Antibody Fv substitutions against a Bacteroides intestinalis DUF1871 family protein

The starting design was an antibody Fv that sat across a mostly helical face of a DUF1871 family protein from Bacteroides intestinalis. All structures and binding outcomes here came from prediction, and none was measured.

Target: MNDVKKTFDTINKIVADWDPLGVGETIAEDEYAGYIPEIIQVMKNDQSLFEYLSQILANELGSGFDSTDMKHVEGLKSICDKIIRAYMEI

Starting design: VH: QVQLQQSGAELVKPGASVKLSCKASGYIFLDYAMNWVRQRPEQGLEWIGWILPVNGRTQYNEKFKGKATLTTDTSSSTAYMQLSRLTSEDSAVYFCAREQGKRYLNYWGQGTLVTVSA VL: DIVMTQSPATLSVTPGDRVSLSCRASQSINHYVHWYQQKSHESPRLLIKYASQLISGIPSRFSGSGSGSDFTLSINSVEPEDVGVYYCQNSETLTTTFGAGTKLELK

Structure prediction before any mutation:
């Protein structure tokens, strides 16, 4: 049970600090909470986090993510690496 | 098989308080915010607020601050809403609903009827 | 607060009709609109998320469109079981707002 909370909080902090919609520090803490369970499931199921977040950024969050823009791709890969590393250290 | 089972109907007097429950099953209760929604007779849906069980954070509709208090009991996977200082305007069906993503409500409880009798 | 205005308030239809239900936001909310159906004496049911994404298990006769402030729920060929009230929901902010609903009824 403590592992569930620790995992959620760790990943939510990374996603909130990233703040892909630019909503600001105060709002970001809660803005992305609804995505954290699916991020965890994707990693548990050995699925591609990059592909999942690409779909979310393009289709649900309206962030303007462009899979043909290498800055967008490299930025997302960096965030995915950070999330995966943090998840594995728990 | 996500299920939200709400407590039974309440008949209460003006000025009283009532505590409604919403028992969740079929998912990790801690990880999903629980929303509460009011529907007065022959009226639409009014959002009351949400609570995220993993950290206890809440957000309330300004109309319901001071009226509604959201809590959880994580050991029983149950969300609660206490309504205080009831008036006849609080007579309604109250739903709990689980949110996902950017706050769409993908699972709903069956609703609890609260009747405040003057 | 963002106001969600639904029109018409009531829509009387014959089975087989193509219908459109309107939802307008008082300011731009991108595509952060979700649609619900509530049948008599039932809980609401999520139909569409993010303006246009049909929920798994919902019949394909339902569709959604729009972005910004003007959104539409369409039913390609109304069936008798579609009778009920349809609500749109704004989720652009941490709070949420529902429209007043459109009642769909049979002639």
């Amino acid at each position: 049970m403590n592992d569930v909370k620790k995992t959620f909080d760790t990943i939510n902090k990374i996603v909130a600090d990233w703040d892909p919609l630019g909503v600001g520090e105060t709002i970001a803490e809660d803005e992305y909470a609804g995505y954290i369970p699916e991020i965890i499931q994707v990693m548990k199921n050995d699925q591609s986090l990059f592909e999942y977040l690409s779909q979310i950024l393009a289709n649900e969050l309206g962030s303007g993510f462009d899979s043909t823009d290498m800055k967008h791709v490299e930025g997302l890969k960096s965030i995915c690496d950070k999330i995966i590393r943090a998840y594995m250290e728990i | 098989q996500v299920q939200l089972q709400q407590s039974g109907a309440e008949l209460v007097k003006p000025g009283a308080s009532v505590k409604l429950s919403c028992k969740a099953s079929g998912y990790i209760f801690l990880d999903y915010a629980m929303n509460w929604v009011r529907q007065r007779p022959e009226q639409g849906l009014e959002w009351i607020g949400w609570i995220l069980p993993v950290n206890g954070r809440t957000q309330y509709n300004e109309k319901f601050k001071g009226k509604a208090t959201l809590t959880t009991d994580t050991s029983s996977s149950t969300a609660y809403m206490q309504l205080s200082r009831l008036t006849s305007e609080d007579s309604a069906v109250y739903f709990c609903a689980r949110e996902q993503g950017k706050r769409y409500l993908n699972y709903w409880g069956q609703g609890t009827l609260v009747t405040v009798s003057a | 607060d963002i106001v969600m205005t639904q029109s018409p308030a009531t829509l009387s239809v014959t089975p087989g009709d193509r219908v459109s239900l309107s939802c307008r936001a008082s300011q731009s909310i991108n595509h952060y609109v979700h649609w619900y159906q509530q049948k008599s004496h039932e809980s609401p049911r999520l139909l569409i998320k993010y303006a246009s994404q049909l929920i798994s298990g919902i019949p394909s006769r339902f569709s959604g469109s729009g972005s910004g402030s003007d959104f539409t729920l369409s039913i390609n060929s109304v069936e008798p079981e579609d009778v009920g009230v349809y609500y749109c929901q704004n989720s652009e902010t941490l709070t949420t707002t529902f429209g007043a609903g459109t009642k769909l009824e049979l002639k």

Binder residues carry the prefix H: (heavy) or L: (light), target residues have none, and numbering is sequential along each chain. The heavy chain covered a nonpolar patch at V4, F8 and P37 and reached the acidic run E29, D30 and E31. The light chain lay against I27, D30, Y35 and N59 to L61. This design was the initial lead.

1. L:Y32K, L:Y50D and L:Q53H replaced residues that hydrogen-bonded, respectively, to the L61 backbone, to Y35 and E60, and to the N59 backbone. Our model estimated that the mutant greatly diminished binding. No reliable pose emerged. An aspartate beside E60 may have been repelled, but the three effects could not be separated.

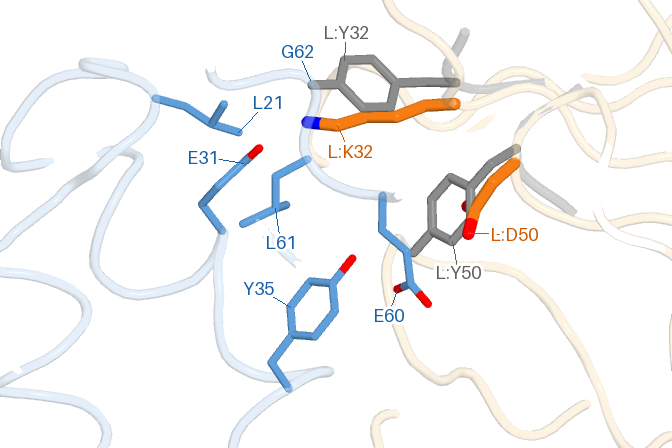
L:Y32K and L:Y50D on the earlier pose near Y35, E60 and L61, with old side chains gray, new ones orange and target residues blue. In every panel, a dashed line is a polar contact in that particular model; only those that persist from model to model count as bonds in the text.

2. H:Y32F and H:V54E changed a tyrosine resting on P37 and a valine that touched K5 and F8, with a backbone hydrogen bond to K5. I'd call the pair a heavy loser for predicted binding. The complex could not be placed with confidence. Putting a charge against nonpolar F8 was one plausible cost.

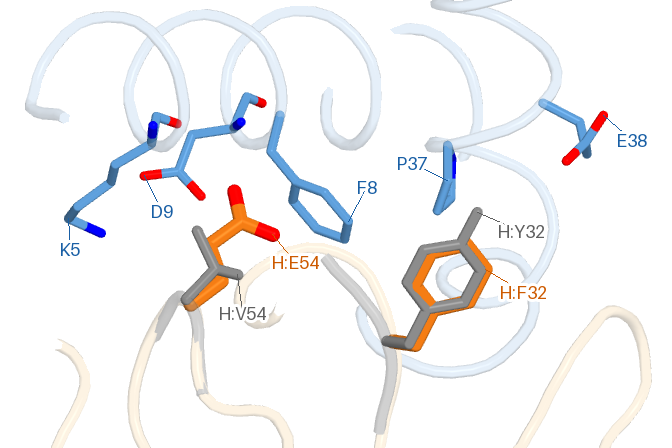
H:V54E and H:Y32F on the earlier pose, near K5, F8 and P37.

3. L:L94Y replaced a leucine nestled against I27 and D30. When assessed, the mutant was predicted to fall far short of the current lead. The tyrosine still met I27 but lost D30, suggesting that the larger, flat ring fitted this site poorly.

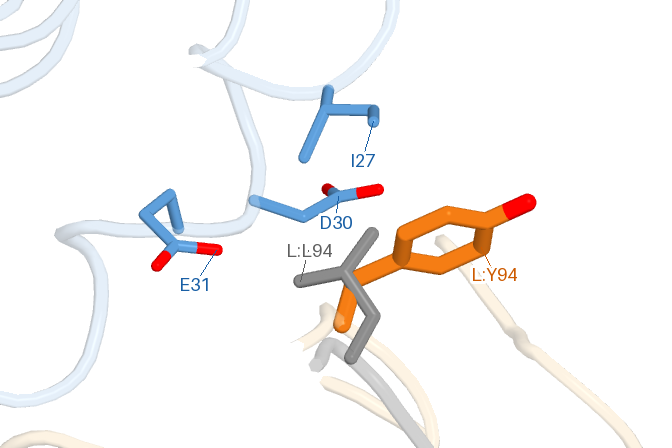
L:L94Y beside I27, D30 and E31.

4. H:G101N altered a glycine that hydrogen-bonded to G34, backbone to backbone, and L:Y50G removed the side chain bonded to Y35 and E60. Our model estimated a large drop in binding. It gave no dependable pose, so crowding at H:101 and loss of the tyrosine's bonds both remained possible causes.

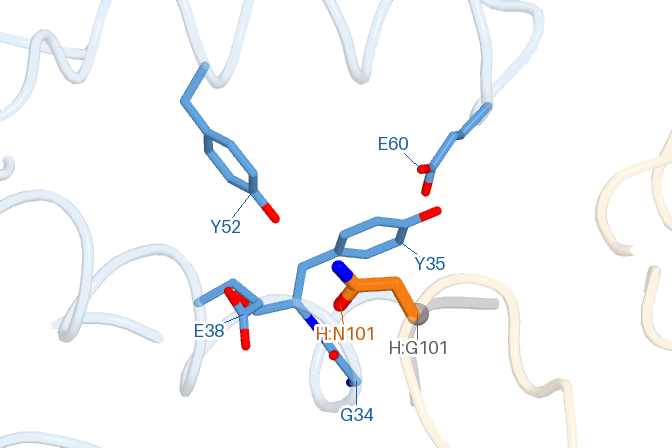
H:G101N on the earlier pose, near G34, Y35 and E38.

5. H:Y32R, H:L52I and L:Y50V changed the residues lying against P37, F8 and E60, the last also bonded to Y35. I'd call this set a big loser for modelled binding. Its placement was uncertain. Valine could not supply the tyrosine's hydrogen bonds, though either heavy-chain substitution may also have hurt.

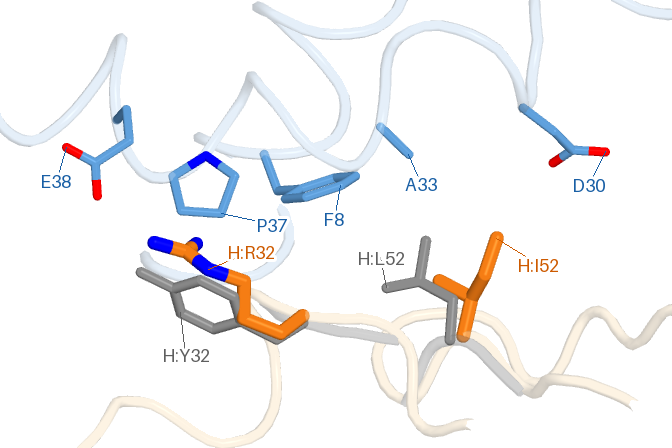
H:L52I and H:Y32R on the earlier pose, near F8, A33 and P37.

6. H:D31W replaced an aspartate against F8 and P37, and L:H31Q replaced a histidine bonded to the E60 backbone. The mutant outperformed the current lead in predicted binding, and both substitutions were carried forward. The tryptophan spread over V4, F8, P37 and I40 and hydrogen-bonded to the V4 backbone, while the glutamine kept the E60 bond. Covering a nonpolar patch with a large ring instead of a charge probably helped, although neither change was tested alone.

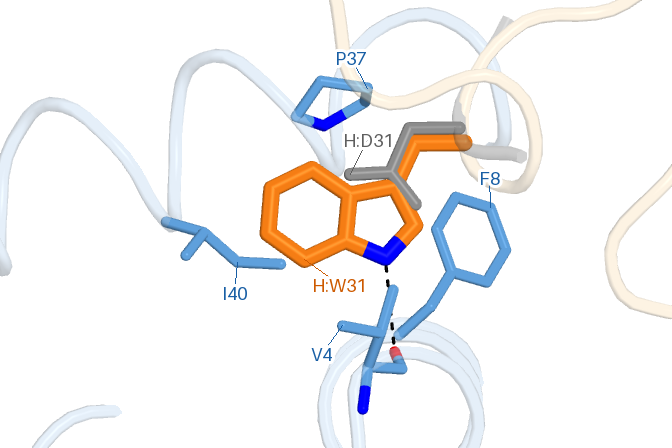
H:D31W among V4, F8, P37 and I40.

7. H:G101S, L:Y32N and L:L94M changed the glycine bonded to G34, a tyrosine now touching L61 and bonded to the G62 backbone, and the leucine on I27 and D30. Our model estimated that they sharply diminished binding. Methionine kept the leucine's contacts, but serine only grazed G34 and Y35, and asparagine hardly reached E60. Hydrogen bonds from L:Q31 to E60, L:Y50 to Y35 and L:Q53 to N59 also disappeared, suggesting a wider loosening.

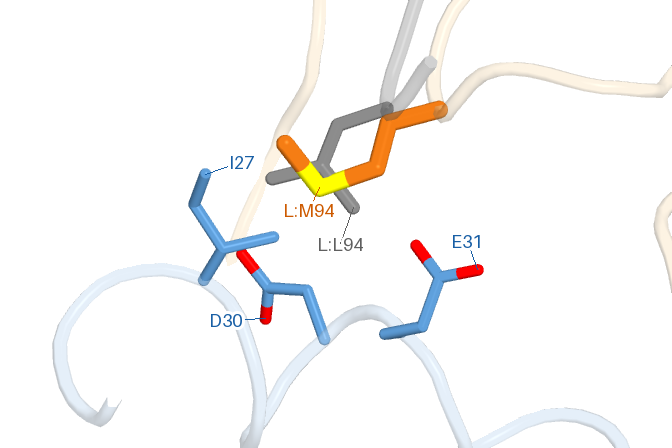
L:L94M beside I27, D30 and E31.

8. H:G101L, L:Y32F and L:L94G changed the same three residues, the partners of G34, of L61 and G62, and of I27 and D30. I'd call the combination a severe loser for expected binding. There was no trustworthy pose to explain it, although glycine left L:94 without a side chain to cover I27.

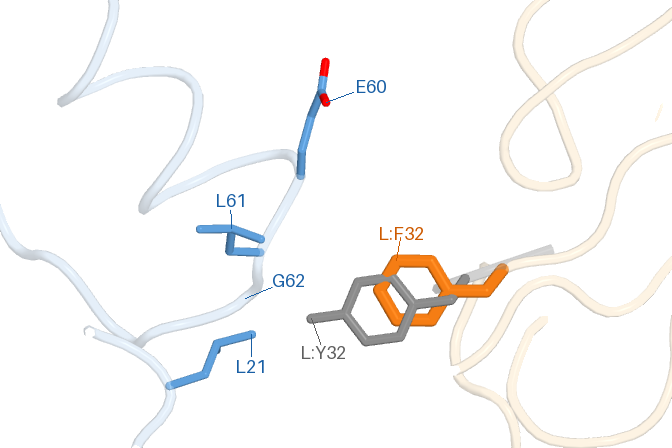
L:Y32F with L21, E60, L61 and G62.

9. H:G101L alone replaced the glycine bonded to G34. On assessment, it underperformed the current lead in predicted binding. The leucine kept the backbone bond and added contacts with Y35 and E38, but the light chain's contacts shifted. L:Q31 gained a bond to N59 and L:Y32 moved its packing from L61 to E60, while L:Y50 lost its Y35 bond and L:Q53 its N59 bond. The added bulk seemed to disturb the neighboring fit.

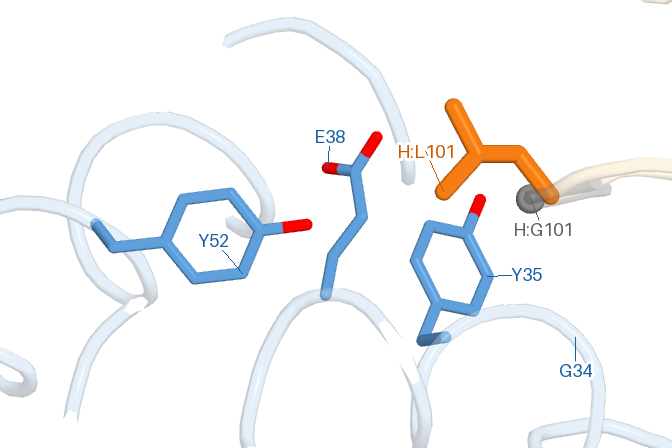
H:G101L with G34, Y35, E38 and Y52.

10. L:L94N put a polar amide in place of the leucine on I27 and D30. Our model estimated that it diminished binding. The asparagine lost I27 and only brushed D30. As the two side chains are similar in size, the missing nonpolar contact was the likely cost.

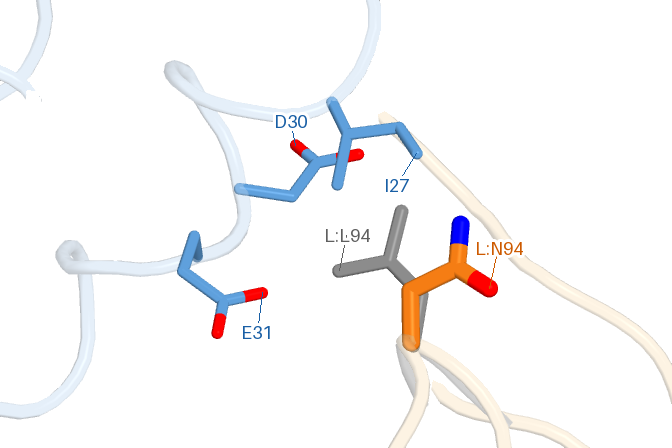
L:L94N beside I27, D30 and E31.

11. H:Y32E, L:Q31H and L:L94N changed the tyrosine on P37, the glutamine bonded to the E60 backbone, and the leucine on I27 and D30. I'd call this mutant a major loser for computed binding. No convincing pose was found. The drop exceeded that of L:L94N alone, so at least one other substitution probably contributed.

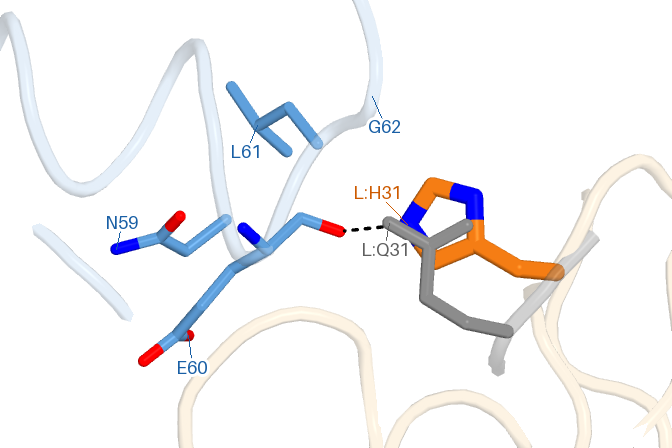
L:Q31H with N59, E60, L61 and G62.

12. L:Y32S shortened the tyrosine that lay on L61 and bonded to the G62 backbone. The mutant was predicted to outperform the current lead and replaced it. Serine made no lasting target contact and L:Q31 lost its E60 bond, but H:R103 gained a hydrogen bond to the E31 backbone. Removing the ring may have let the loops settle differently, though the contacts did not clearly explain the gain.

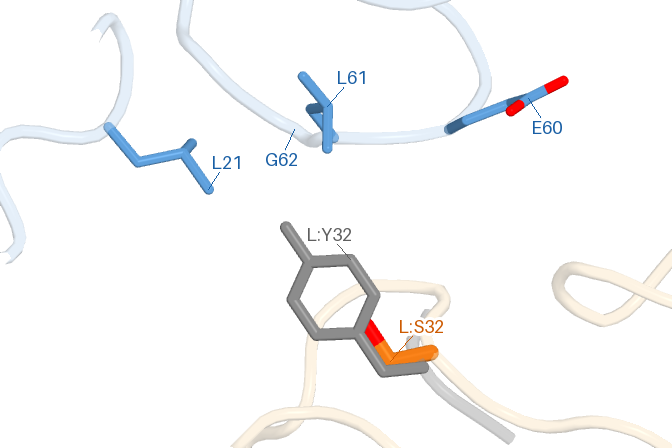
L:Y32S with L21, E60, L61 and G62.

13. H:R57K, H:K102R and L:L94F changed an arginine salt-bridged to E29 and D30, a lysine against Y35, and the leucine on I27 and D30. Our model estimated that they weakened binding. H:K57 kept both salt bridges and H:R102 formed one with E31, but H:R103 lost its own bridge and hydrogen bond to E31. L:F94 touched only I27, as tyrosine had. The gain at E31 may thus have been merely an exchange, accompanied by a poorer fit at L:94.

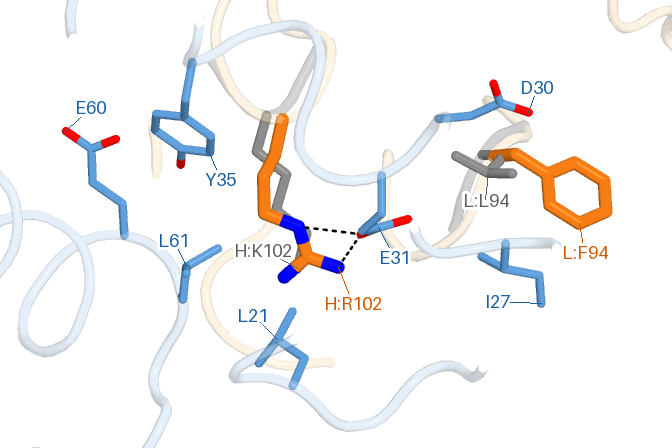
H:K102R and L:L94F with I27, D30, E31, Y35 and L61.

14. H:R57H, L:Q31L and L:T95V replaced the arginine paired with E29 and D30, a glutamine skimming A58 and N59, and a threonine with no persistent target contact. I'd call the set a winner for predicted binding, and it became the current lead. Histidine stayed against both acids, with a hydrogen bond to D30 instead of the salt bridges. Leucine rested on N59, valine stayed off the target, and L:N30 gained bonds to the L61 and G62 backbones. Better seating of that light-chain loop possibly helped, but no substitution was isolated.

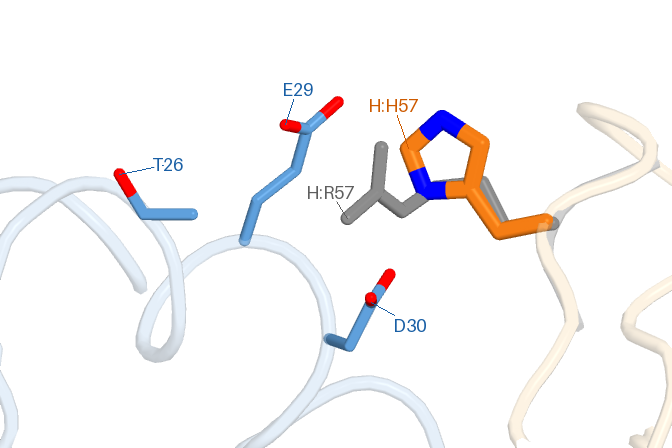
H:R57H near T26, E29 and D30.

15. H:H57R and H:R103Y changed the histidine on E29 and D30 and the arginine that held E31 through a salt bridge and a hydrogen bond. The mutant was predicted to underperform the current lead by a wide margin. H:R57 now paired with E74 and H:Y103 lay on K71, a different part of the target. Since earlier leads had carried H:R57, losing the hold on E31 seemed the likelier cause.

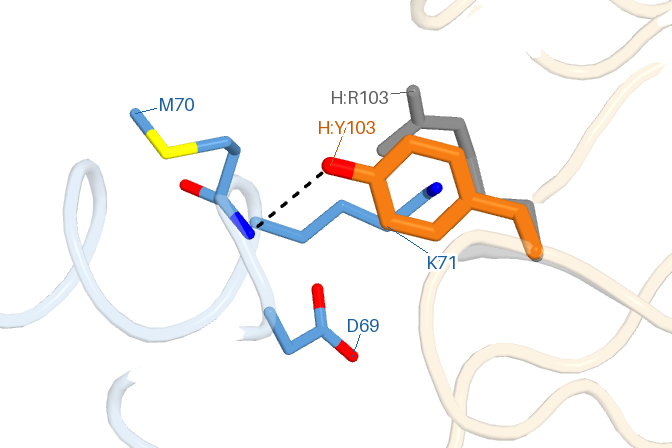
H:R103Y near D69, M70 and K71, with the old binder laid onto the new pose.

16. H:Y32Q, H:V54G and H:G101R changed the residues that met P37, K5 and F8, and the G34 backbone. Our model estimated that they greatly reduced binding. The pose was unresolved. Less nonpolar contact and extra bulk at H:101 were both plausible reasons.

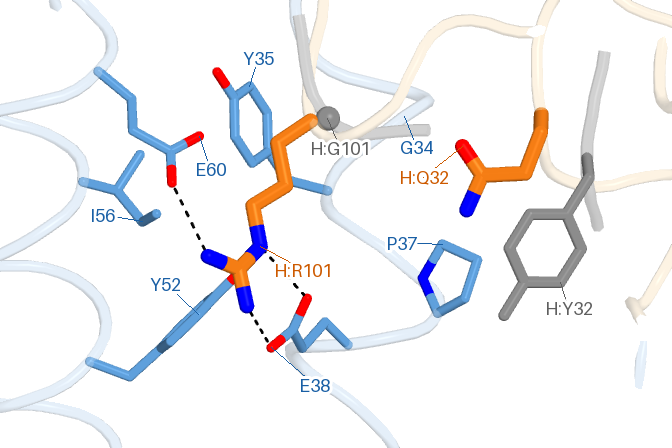
H:G101R and H:Y32Q with G34, Y35, P37 and E38.

17. H:L52W enlarged a leucine that touched F8. I'd call it neutral for predicted binding, and it was not kept. The tryptophan retained F8 and added A33 and G34, while L:N30 lost its bonds to L61 and G62. The gains and losses may have cancelled.

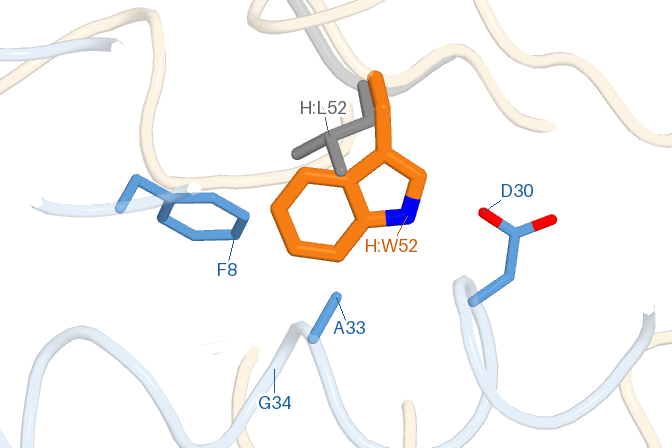
H:L52W with F8, D30, A33 and G34.

The best design was mutant 14, which carried H:D31W, H:R57H, L:H31L, L:Y32S and L:T95V relative to the start. Its predicted binding was far better than the starting design's, and its interface was modelled with confidence.

Final design: VH: QVQLQQSGAELVKPGASVKLSCKASGYIFLWYAMNWVRQRPEQGLEWIGWILPVNGHTQYNEKFKGKATLTTDTSSSTAYMQLSRLTSEDSAVYFCAREQGKRYLNYWGQGTLVTVSA VL: DIVMTQSPATLSVTPGDRVSLSCRASQSINLSVHWYQQKSHESPRLLIKYASQLISGIPSRFSGSGSGSDFTLSINSVEPEDVGVYYCQNSETLVTTFGAGTKLELK

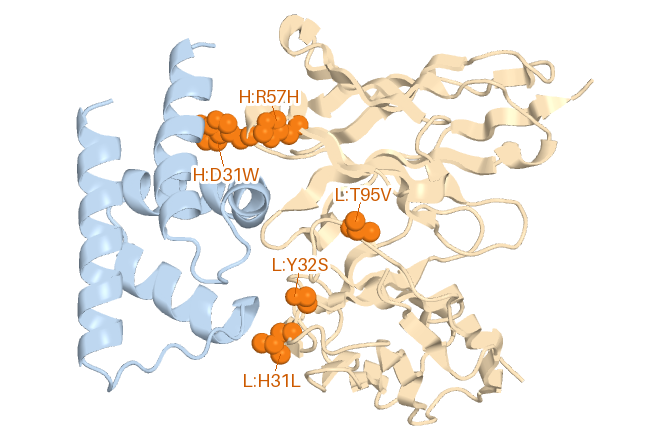
The final complex, with the target pale blue, the binder pale orange and side chains that differ from the start as orange spheres.

The predictions favored nonpolar cover over V4, F8, P37 and I40, with tryptophan at H:31 flanked by H:L30, H:Y32, H:L52 and H:V54. A larger ring at H:52 was tolerated without benefit. Along the acidic run, the favored design paired positive side chains at H:102 and H:103 with E31 and placed H:W50 and H:H57 against D30. Salt bridges from H:57 appeared dispensable.

Single substitutions gave the clearest predicted preferences: glycine over leucine at H:101 beside G34, leucine over tyrosine or asparagine at L:94 against I27, and serine over tyrosine at L:32. The favored light chain also kept hydrogen-bonding side chains at L:N30, L:Y50 and L:Q53 facing N59 to G62, with L:L31 against N59.

The predictions argued against bulk at H:101 and against aromatic or polar residues at L:94. Every mutant that replaced H:Y32, H:V54, H:R103 or L:Y50 also fared far worse in the model, although those positions were only changed alongside others.